Q: The target is a CdiI immunity protein domain-containing protein from Luteimicrobium: METLLYLAETYFHQDWDLNAPTPVGVLEEFSRSETAETVASLRSDVEAILAGDLTEDQLRNLWLRQGRSDWDPTRHGWATFRDWFDSILRALP

The starting binder is a nanobody, numbered sequentially along its chain: QVQLQESGGGLVQPGGSLRLSCAASGSTLGDNFVGWYRQVPGKERELVATISGSGTKYFADSARGRFTISRGNAKNTVYLQMNNLKPEDTAVYYCWSLDLDDVTVFTWGQGTQVTVSS

Co-folded model of the target and the binder:
């Protein structure tokens, strides 16, 4: 989970849109800027979370509380946190 | 707050098996999301396997088909069964636990060494 929490805190802070106009653009920047090993680690973290039958409240707590993200995907066009985590996985190479 | 202790590591020949244990104390594992990472010196930690509170399992590609994970909630323990071990499985194995309900706590164990060598 360390890489997912790193993404949430470091890339999706209050100034998340400084270098990318969209959240998906931020994910693409992550894939370009981080090592292939780190990108693969993020993919594994998200795959494990999506497989885990977690509730929306658990996914919300993971992203906003554990990850300390200042950015809530459900206020930015994602219907659910599960939809957001699915978008992360689809955006990774 | 849960505290974790790994055990069951050791030296084993290629093709051998080991069973790692992650025992919780101080609190119950309950429905926590629990998993195993491994780390080779000089490398990043690698996710190996996870088990959700509902019992759903995930395995990294390196472990799929050779390892299995199980939860003994009555014993407050999670197990990693490692079969057909290879030299590349040599690492320190860490368990971790994440409580995702009302209190989100991410906890690491101290690690147990696994060495696969002839």
């Amino acid at each position: 989970m360390e890489t997912l929490l790193y993404l949430a805190e470091t890339y999706f802070h209050q100034d998340w849109d400084l270098n990318a106009p969209t959240p998906v653009g931020v994910l693409e920047e992550f894939s370009r800027s981080e090592t292939a090993e780190t990108v693969a680690s993020l993919r594994s973290d998200v795959e494990a979370i999506l497989a885990g039958d977690l509730t929306e409240d658990q996914l919300r707590n993971l992203w906003l509380r554990q990850g300390r993200s200042d950015w809530d995907p459900t206020r930015h066009g994602w219907a659910t946190f599960r939809d957001w985590f699915d978008s992360i996985l689809r955006a990774l190479p | 707050q849960v505290q974790l202790q790994e055990s069951g590591g050791g030296l084993v020949q290629p093709g051998g098996s080991l069973r790692l244990s992650c025992a919780a104390s101080g609190s119950t594992l309950g429905d926590n999301f629990v998993g195993w990472y491994r780390q080779v010196p000089g490398k990043e930690r690698e996710l190996v396997a996870t088990i959700s509170g509902s019992g759903t399992k995930y395995f990294a590609d390196s472990a799929r088909g050779r390892f299995t994970i199980s939860r003994g909630n009555a014993k407050n323990t999670v197990y990693l069964q490692m079969n057909n071990l290879k030299p590349e499985d040599t690492a320190v194995y860490y368990c971790w636990s994440l409580d995702l309900d009302d209190v989100t706590v991410f906890t690491w164990g101290q690690g147990t060494q696994v060495t696969v060598s002839s």

A: All structures here are computed, and the effect of each change is inferred from the modelled interface rather than measured.

Q: The first variant makes F33L in CDR1, S52D in CDR2 and D101N in CDR3. Phe33 packs against target Met1, Ala48 and Ile49, Ser52 hydrogen-bonds to target Gly52's backbone, and Asp101 to target Gln58. True or false: it would outperform the starting design.

A: False, it is predicted to underperform, so the start remains the working design. Leu33 keeps only Met1, and both hydrogen bonds disappear. Leucine probably covers the nonpolar patch less fully, though any of the three changes could contribute.

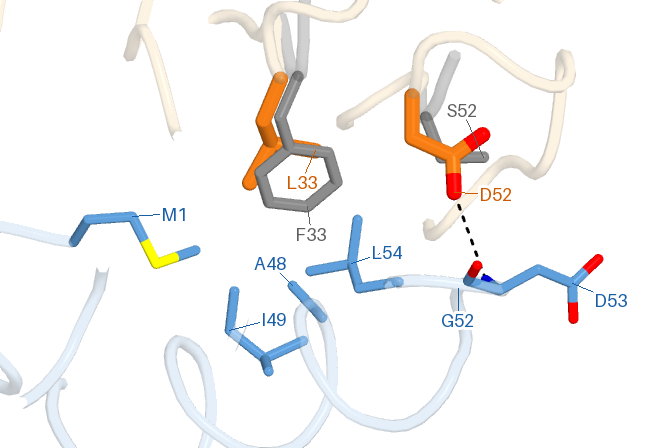
F33L and S52D near target Met1, Ala48, Ile49 and Gly52, with old side chains gray, new ones orange and target residues blue. Each close-up shows one of several predicted models, with close polar atoms joined by dashes; some don't hold up in repeat predictions, and the text doesn't count them.

Q: CDR2's Thr56 rests on target Gly52 and hydrogen-bonds to Asp53, while CDR3's Asp102 has no steady contact. Would T56K with D102A alter binding?

A: Yes, it is predicted to be stronger, and this becomes the working design. Lys56 lies against Gly52 and Asp53 without the hydrogen bond, and Ala102 grazes target Gln66. Both changes make the binder less negative, which may suit this acidic target.

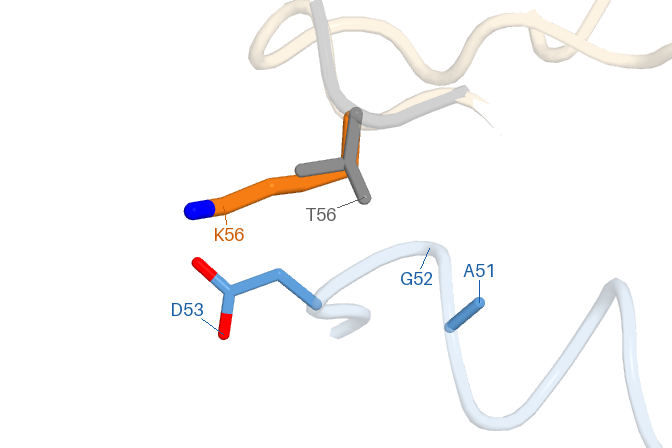
T56K beside target Ala51, Gly52 and Asp53.

Q: CDR2's Tyr58 hydrogen-bonds to target Glu47 and packs against it and Ala48; Asp101 bonds to target Gln58. Does Y58V with D101T push affinity up or down?

A: Far down, by prediction, with no reliable docking arrangement. Valine lacks tyrosine's reach and hydroxyl, a plausible cause, although D101T may share the blame.

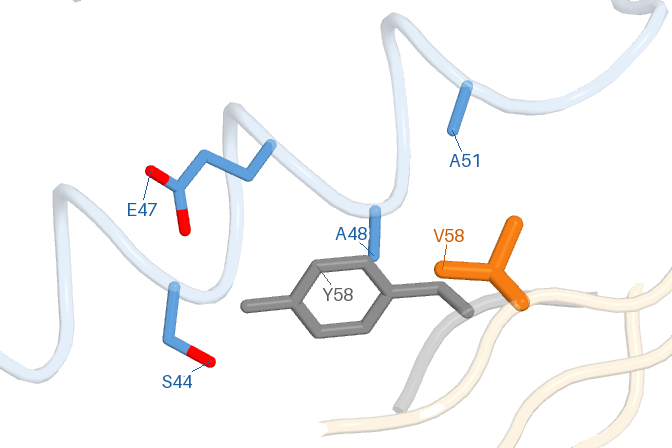
Y58V beside target Ser44, Glu47, Ala48 and Ala51.

Q: In CDR3, Leu98 packs against target Gln66, Thr104 makes a backbone hydrogen bond to it, and Val105 brushes it. Is L98I with T104F and V105G a gain or a loss?

A: A predicted gain, and all three are carried forward. Ile98 meets target Met1, Phe104 has no steady partner, and Gly105 still brushes Gln66. Ala102 gains a backbone bond to target Asn61, while Asp101 loses its bond to Gln58. The loop may settle differently, but these contacts don't clearly explain the gain.

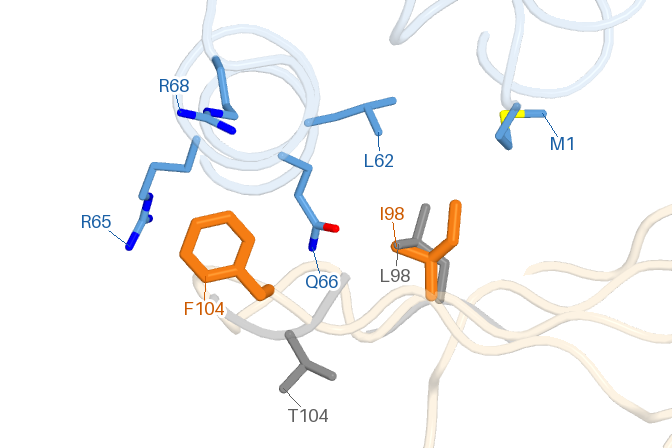
L98I and T104F with target Met1, Leu62, Arg65 and Gln66.

Q: Ser52 sits against target Gly52, bonded to its backbone, and CDR3's Phe106 packs against target Glu2. How do S52L and F106M alter recognition?

A: Predicted recognition worsens sharply. Leu52 touches target Gly52 and Leu54 but loses the bond, and Met106 meets Met1. Binder Ser54 gains a bond to target Asp53, yet Phe33 leaves Ile49 and Thr50 leaves Ala48. The bulkier leucine may displace the neighbouring binder surface.

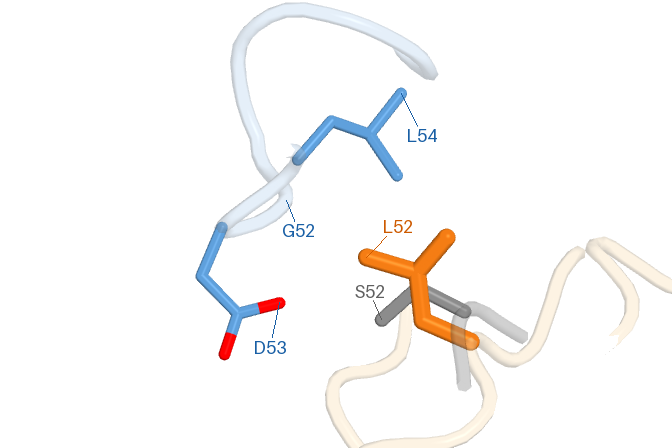
S52L beside target Gly52, Asp53 and Leu54.

Q: CDR2's Ser54 skims target Gly52 and Asp53, and CDR3's Val103 packs against target Arg65. True or false: S54F with V103Y would outperform the working design.

A: False, they are predicted to roughly tie, and the working design stays. Phe54 lies against target Asp53 and Thr55, and Tyr103 keeps Arg65. Both sites seem to have room for a ring without profiting from it.

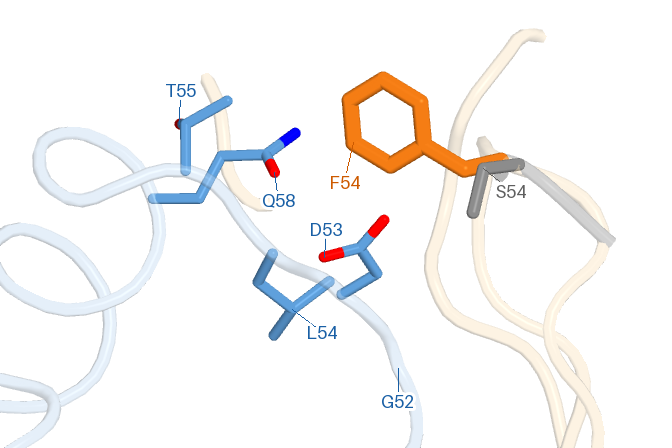
S54F near target Gly52, Asp53, Leu54 and Thr55.

Q: Phe33 covers target Met1, Ala48 and Ile49, Ser54 skims Gly52 and Asp53, and Asp101 now only grazes Gln58 and Asn61. Would F33L, S54K and D101L alter binding?

A: Yes, it is predicted to be weaker. Lys54 forms a salt bridge and a backbone hydrogen bond with target Asp53, and Leu101 packs against Asp57 and Gln58, but Leu33 hardly reaches Met1 and Ile49. The new contacts may not make up for the missing ring.

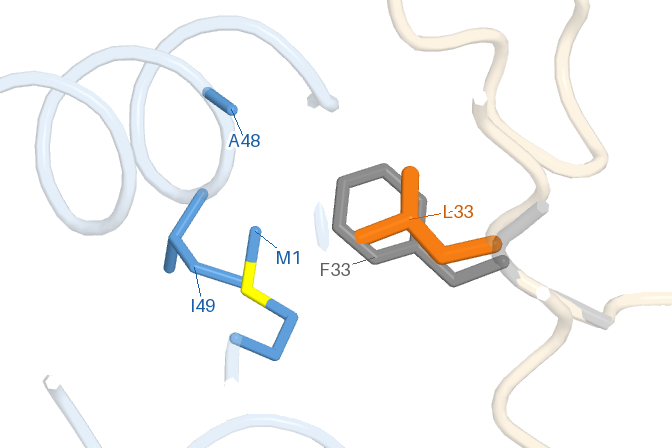
F33L facing target Met1, Ala48 and Ile49.

Q: Lys56 lies against target Gly52 and Asp53, and CDR3's Asp99 makes a backbone hydrogen bond to target Gln66. Does K56F with D99Q move affinity up or down?

A: Steeply down in the prediction. Both new residues keep those contacts, but Ser52 loses target Gly52 and Ala102 loses its bond to Asn61. The harm seems indirect, perhaps through a shift of both loops.

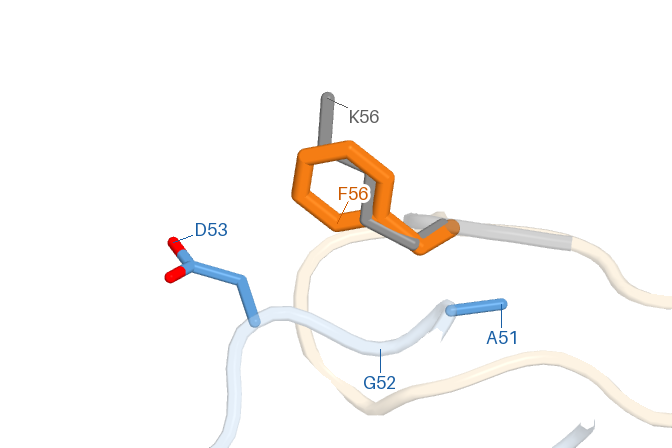
K56F beside target Ala51, Gly52 and Asp53.

Q: Ser54 lightly touches target Gly52 and Asp53, and Val103 rests on Arg65. Is S54V with V103P a gain or a loss?

A: Seemingly a gain in modelled binding, giving a new working design. Val54 and Pro103 touch the same residues as before, and Asp101 regains its bond to target Gln58. Proline restricts the backbone and may steady CDR3, though its effect can't be separated from valine's.

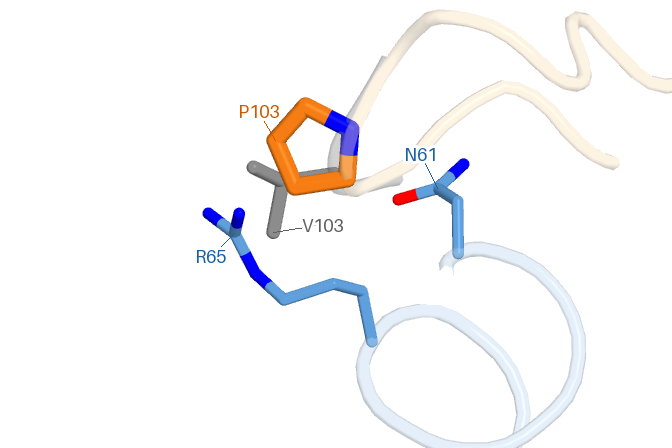
V103P near target Asn61 and Arg65.

Q: Phe33 spans target Met1, Ala48 and Ile49, while Phe104 just brushes Gln66. How do F33L and F104V affect recognition?

A: Predicted recognition worsens. Leu33 only grazes Met1 and Ile49, Val104 has no steady contact, and Asp101 loses its Gln58 bond. F33L has now fared worse with three different sets of companions, which suggests leucine underfills this patch.

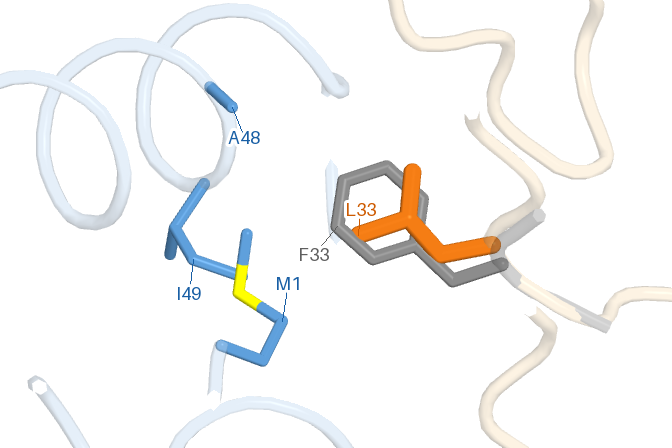
F33L against target Met1, Ala48 and Ile49.

Q: Tyr58 bonds to target Glu47 and packs against Glu47, Ala48 and Ala51. Ala102's backbone bonds to target Asn61 and Gln66. True or false: Y58F with A102F would outperform the working design.

A: False, it is expected to underperform. Phe58 keeps the packing but has no hydroxyl for Glu47, and Phe102 loses both backbone bonds, merely brushing Gln66. Either loss could account for the drop.

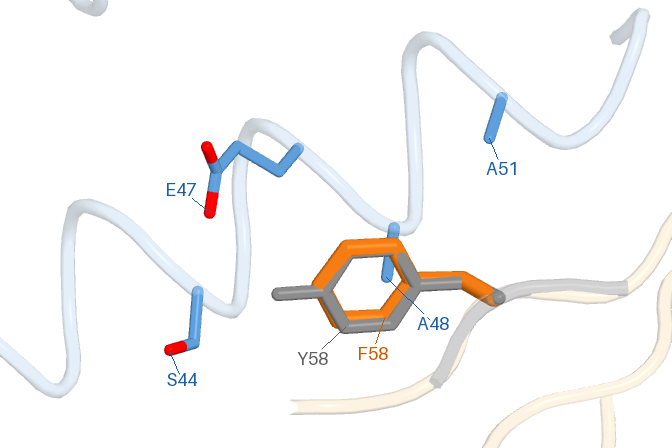
Y58F beside target Glu47, Ala48 and Ala51.

Q: Asp101 bonds to target Gln58, Pro103 rests on Arg65, and Phe106 now on Met1. Would D101N, P103I and F106I alter binding?

A: No, predicted binding is essentially the same, so none is kept. Asn101 loses the bond, Ile103 retains Arg65, and Ile106 contacts target Met1, Glu2 and Leu5. Gly105 gains a backbone bond to Gln66 as Leu100 loses one to Asn61. Gains and losses may cancel.

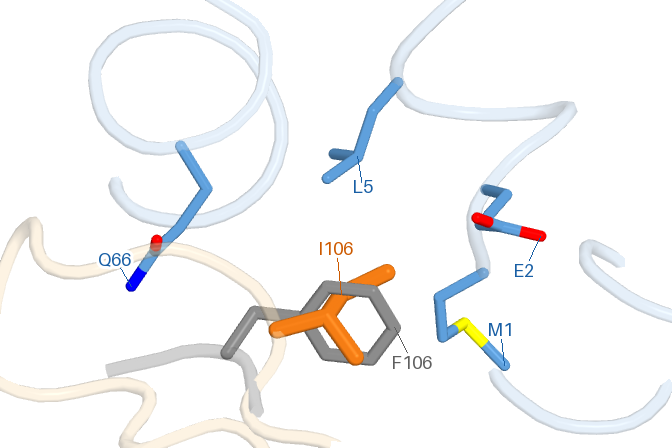
F106I near target Met1, Glu2 and Leu5.

Q: With Phe33 on target Met1, Ala48 and Ile49, and Phe104 grazing Gln66, does F33G with F104I send affinity up or down?

A: Far down, as predicted, and the binder can't be placed with confidence. Glycine removes the whole side chain from the nonpolar patch, a likelier cause than changing the lightly engaged Phe104.

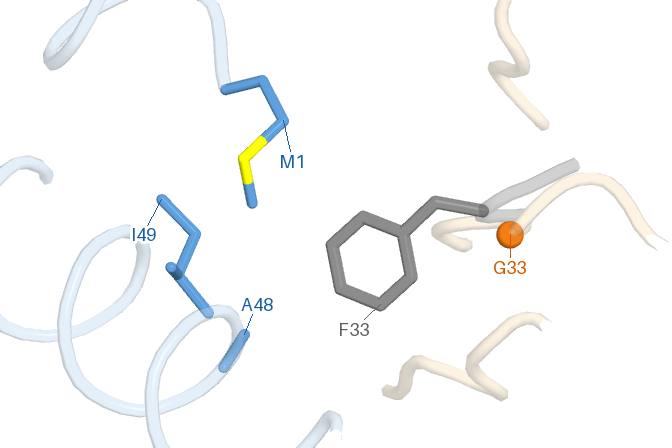
F33G laid onto the working design's pose, with target Met1, Ala48 and Ile49.

Q: Tyr58 bonds to target Glu47 and covers Ala48 and Ala51, while Gly105 brushes Gln66. Is Y58E with G105D a gain or a loss?

A: A large predicted loss, leaving no dependable model of the complex. Glu58 would replace the ring with a negative charge near Glu47, and Asp105 adds another against an acidic target, so repulsion is plausible.

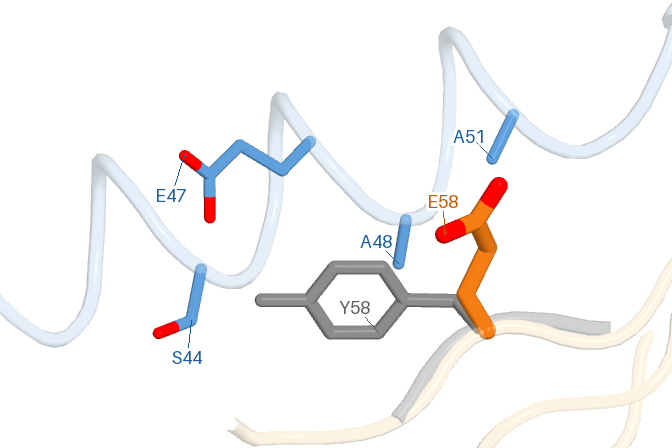
Y58E laid onto the working design's pose, near target Glu47, Ala48 and Ala51.

Q: Ser52 bonds to target Gly52's backbone, and Tyr58 engages Glu47, Ala48 and Ala51. How do S52G and Y58V alter recognition?

A: Modelled recognition worsens greatly, and no convincing pose emerges. CDR2 gives up two hydroxyls and a ring. Both variants carrying Y58V fare this way, pointing to the tyrosine's importance.

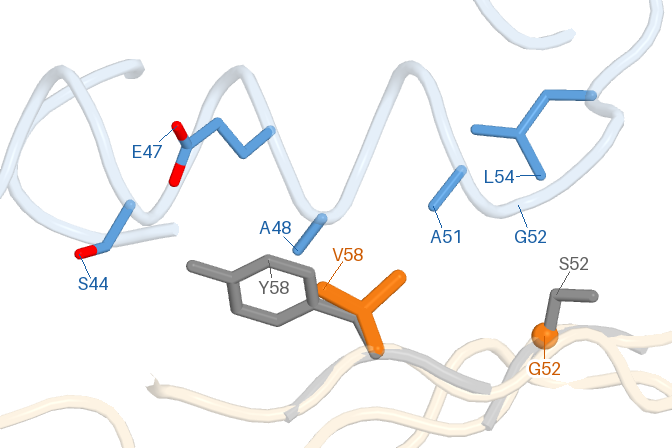
Y58V and S52G laid onto the working design's pose, with target Glu47, Ala48, Ala51 and Gly52.

Q: CDR3's Leu100 packs against target Leu54, Gln58 and Leu62, with a backbone bond to Asn61. Phe33 covers Met1, Ala48 and Ile49. True or false: F33V with L100F would outperform the working design.

A: False, it is predicted to fall far short, without a trustworthy pose. Valine probably underfills one nonpolar site, while phenylalanine may crowd the other.

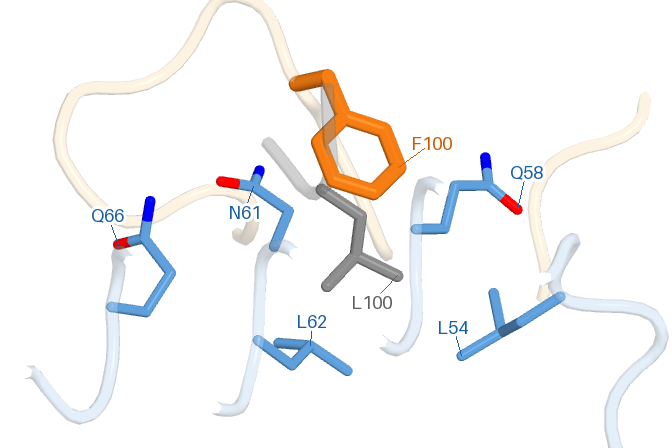
L100F among target Leu54, Gln58, Asn61 and Leu62.

Q: CDR2's Thr50 touches target Ala48, Lys56 lies against Gly52 and Asp53, and Phe106 against Met1. Would T50D, K56R and F106L alter binding?

A: Yes, it is predicted to be much weaker, with the binder's placement uncertain. The other two changes are chemically mild, so suspicion falls on Asp50, which would press a charge against nonpolar Ala48.

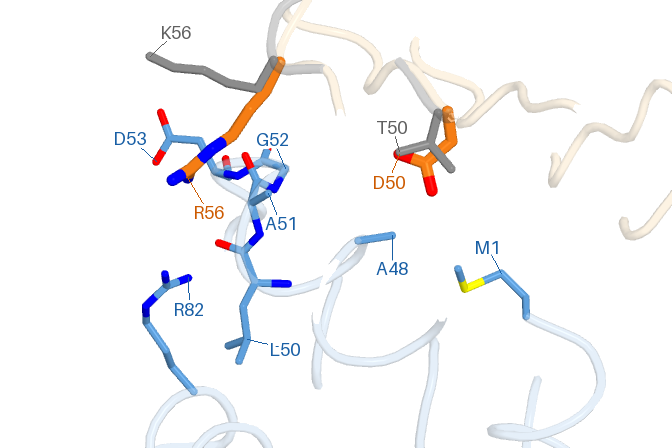
K56R and T50D laid onto the working design's pose, near target Ala48, Ala51, Gly52 and Asp53.

Q: Ile98 and Gly105 now both graze target Gln66, and Asp99's backbone bonds to it. Do I98Y, D99Q and G105N push affinity up or down?

A: Sharply down in the prediction, with no credible docking. Larger side chains may distort CDR3. Both variants carrying D99Q do far worse, though it never appears alone.

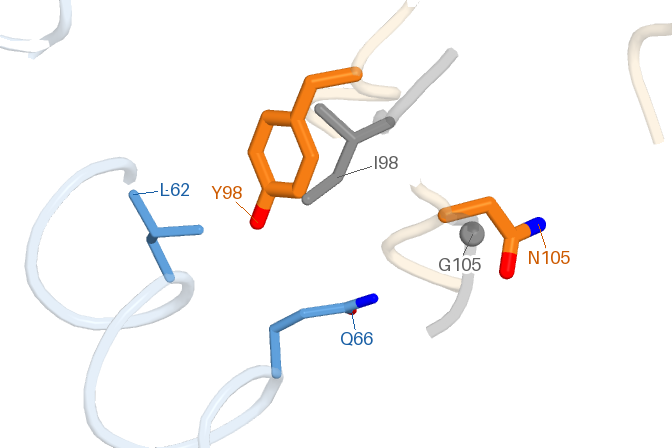
I98Y and G105N near target Leu62 and Gln66.

Q: Which design comes out best overall?

A: The one carrying S54V, T56K, L98I, D102A, V103P, T104F and V105G. It has a confidently modelled interface and is predicted to bind far better than the start: QVQLQESGGGLVQPGGSLRLSCAASGSTLGDNFVGWYRQVPGKERELVATISGVGKKYFADSARGRFTISRGNAKNTVYLQMNNLKPEDTAVYYCWSIDLDAPFGFTWGQGTQVTVSS

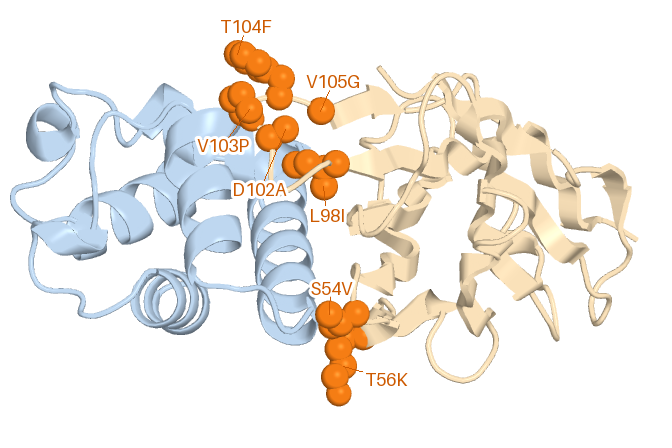
The final complex, with the target pale blue, the binder pale orange and side chains differing from the start as orange spheres.

Q: What does this target want from a binder?

A: The predictions favor an aromatic Phe33 over target Met1, Ala48 and Ile49, and Tyr58 with its ring on Ala48 and Ala51 and its hydroxyl on Glu47. Nearby, they favor an uncharged Thr50, a small hydrogen-bonding Ser52 at target Gly52, and Lys56 beside Asp53.

In CDR3, they favor Leu100 against target Leu54 and Leu62, Asp99 retained, and small residues at 102 and 105, in a loop whose backbone bonds to Asn61 and Gln66. Binder Tyr37, Glu44, Leu47, Trp96 and Trp108 also contact the target, but are never varied. Positions 54 and 103 appear tolerant.

The predictions disfavor shrinking 33 or 58, adding bulk at 52, 100 or 102, and placing new acidic side chains at the interface. Since every variant combines changes, these preferences are inferences, firmest where they recur, at 33 and 58.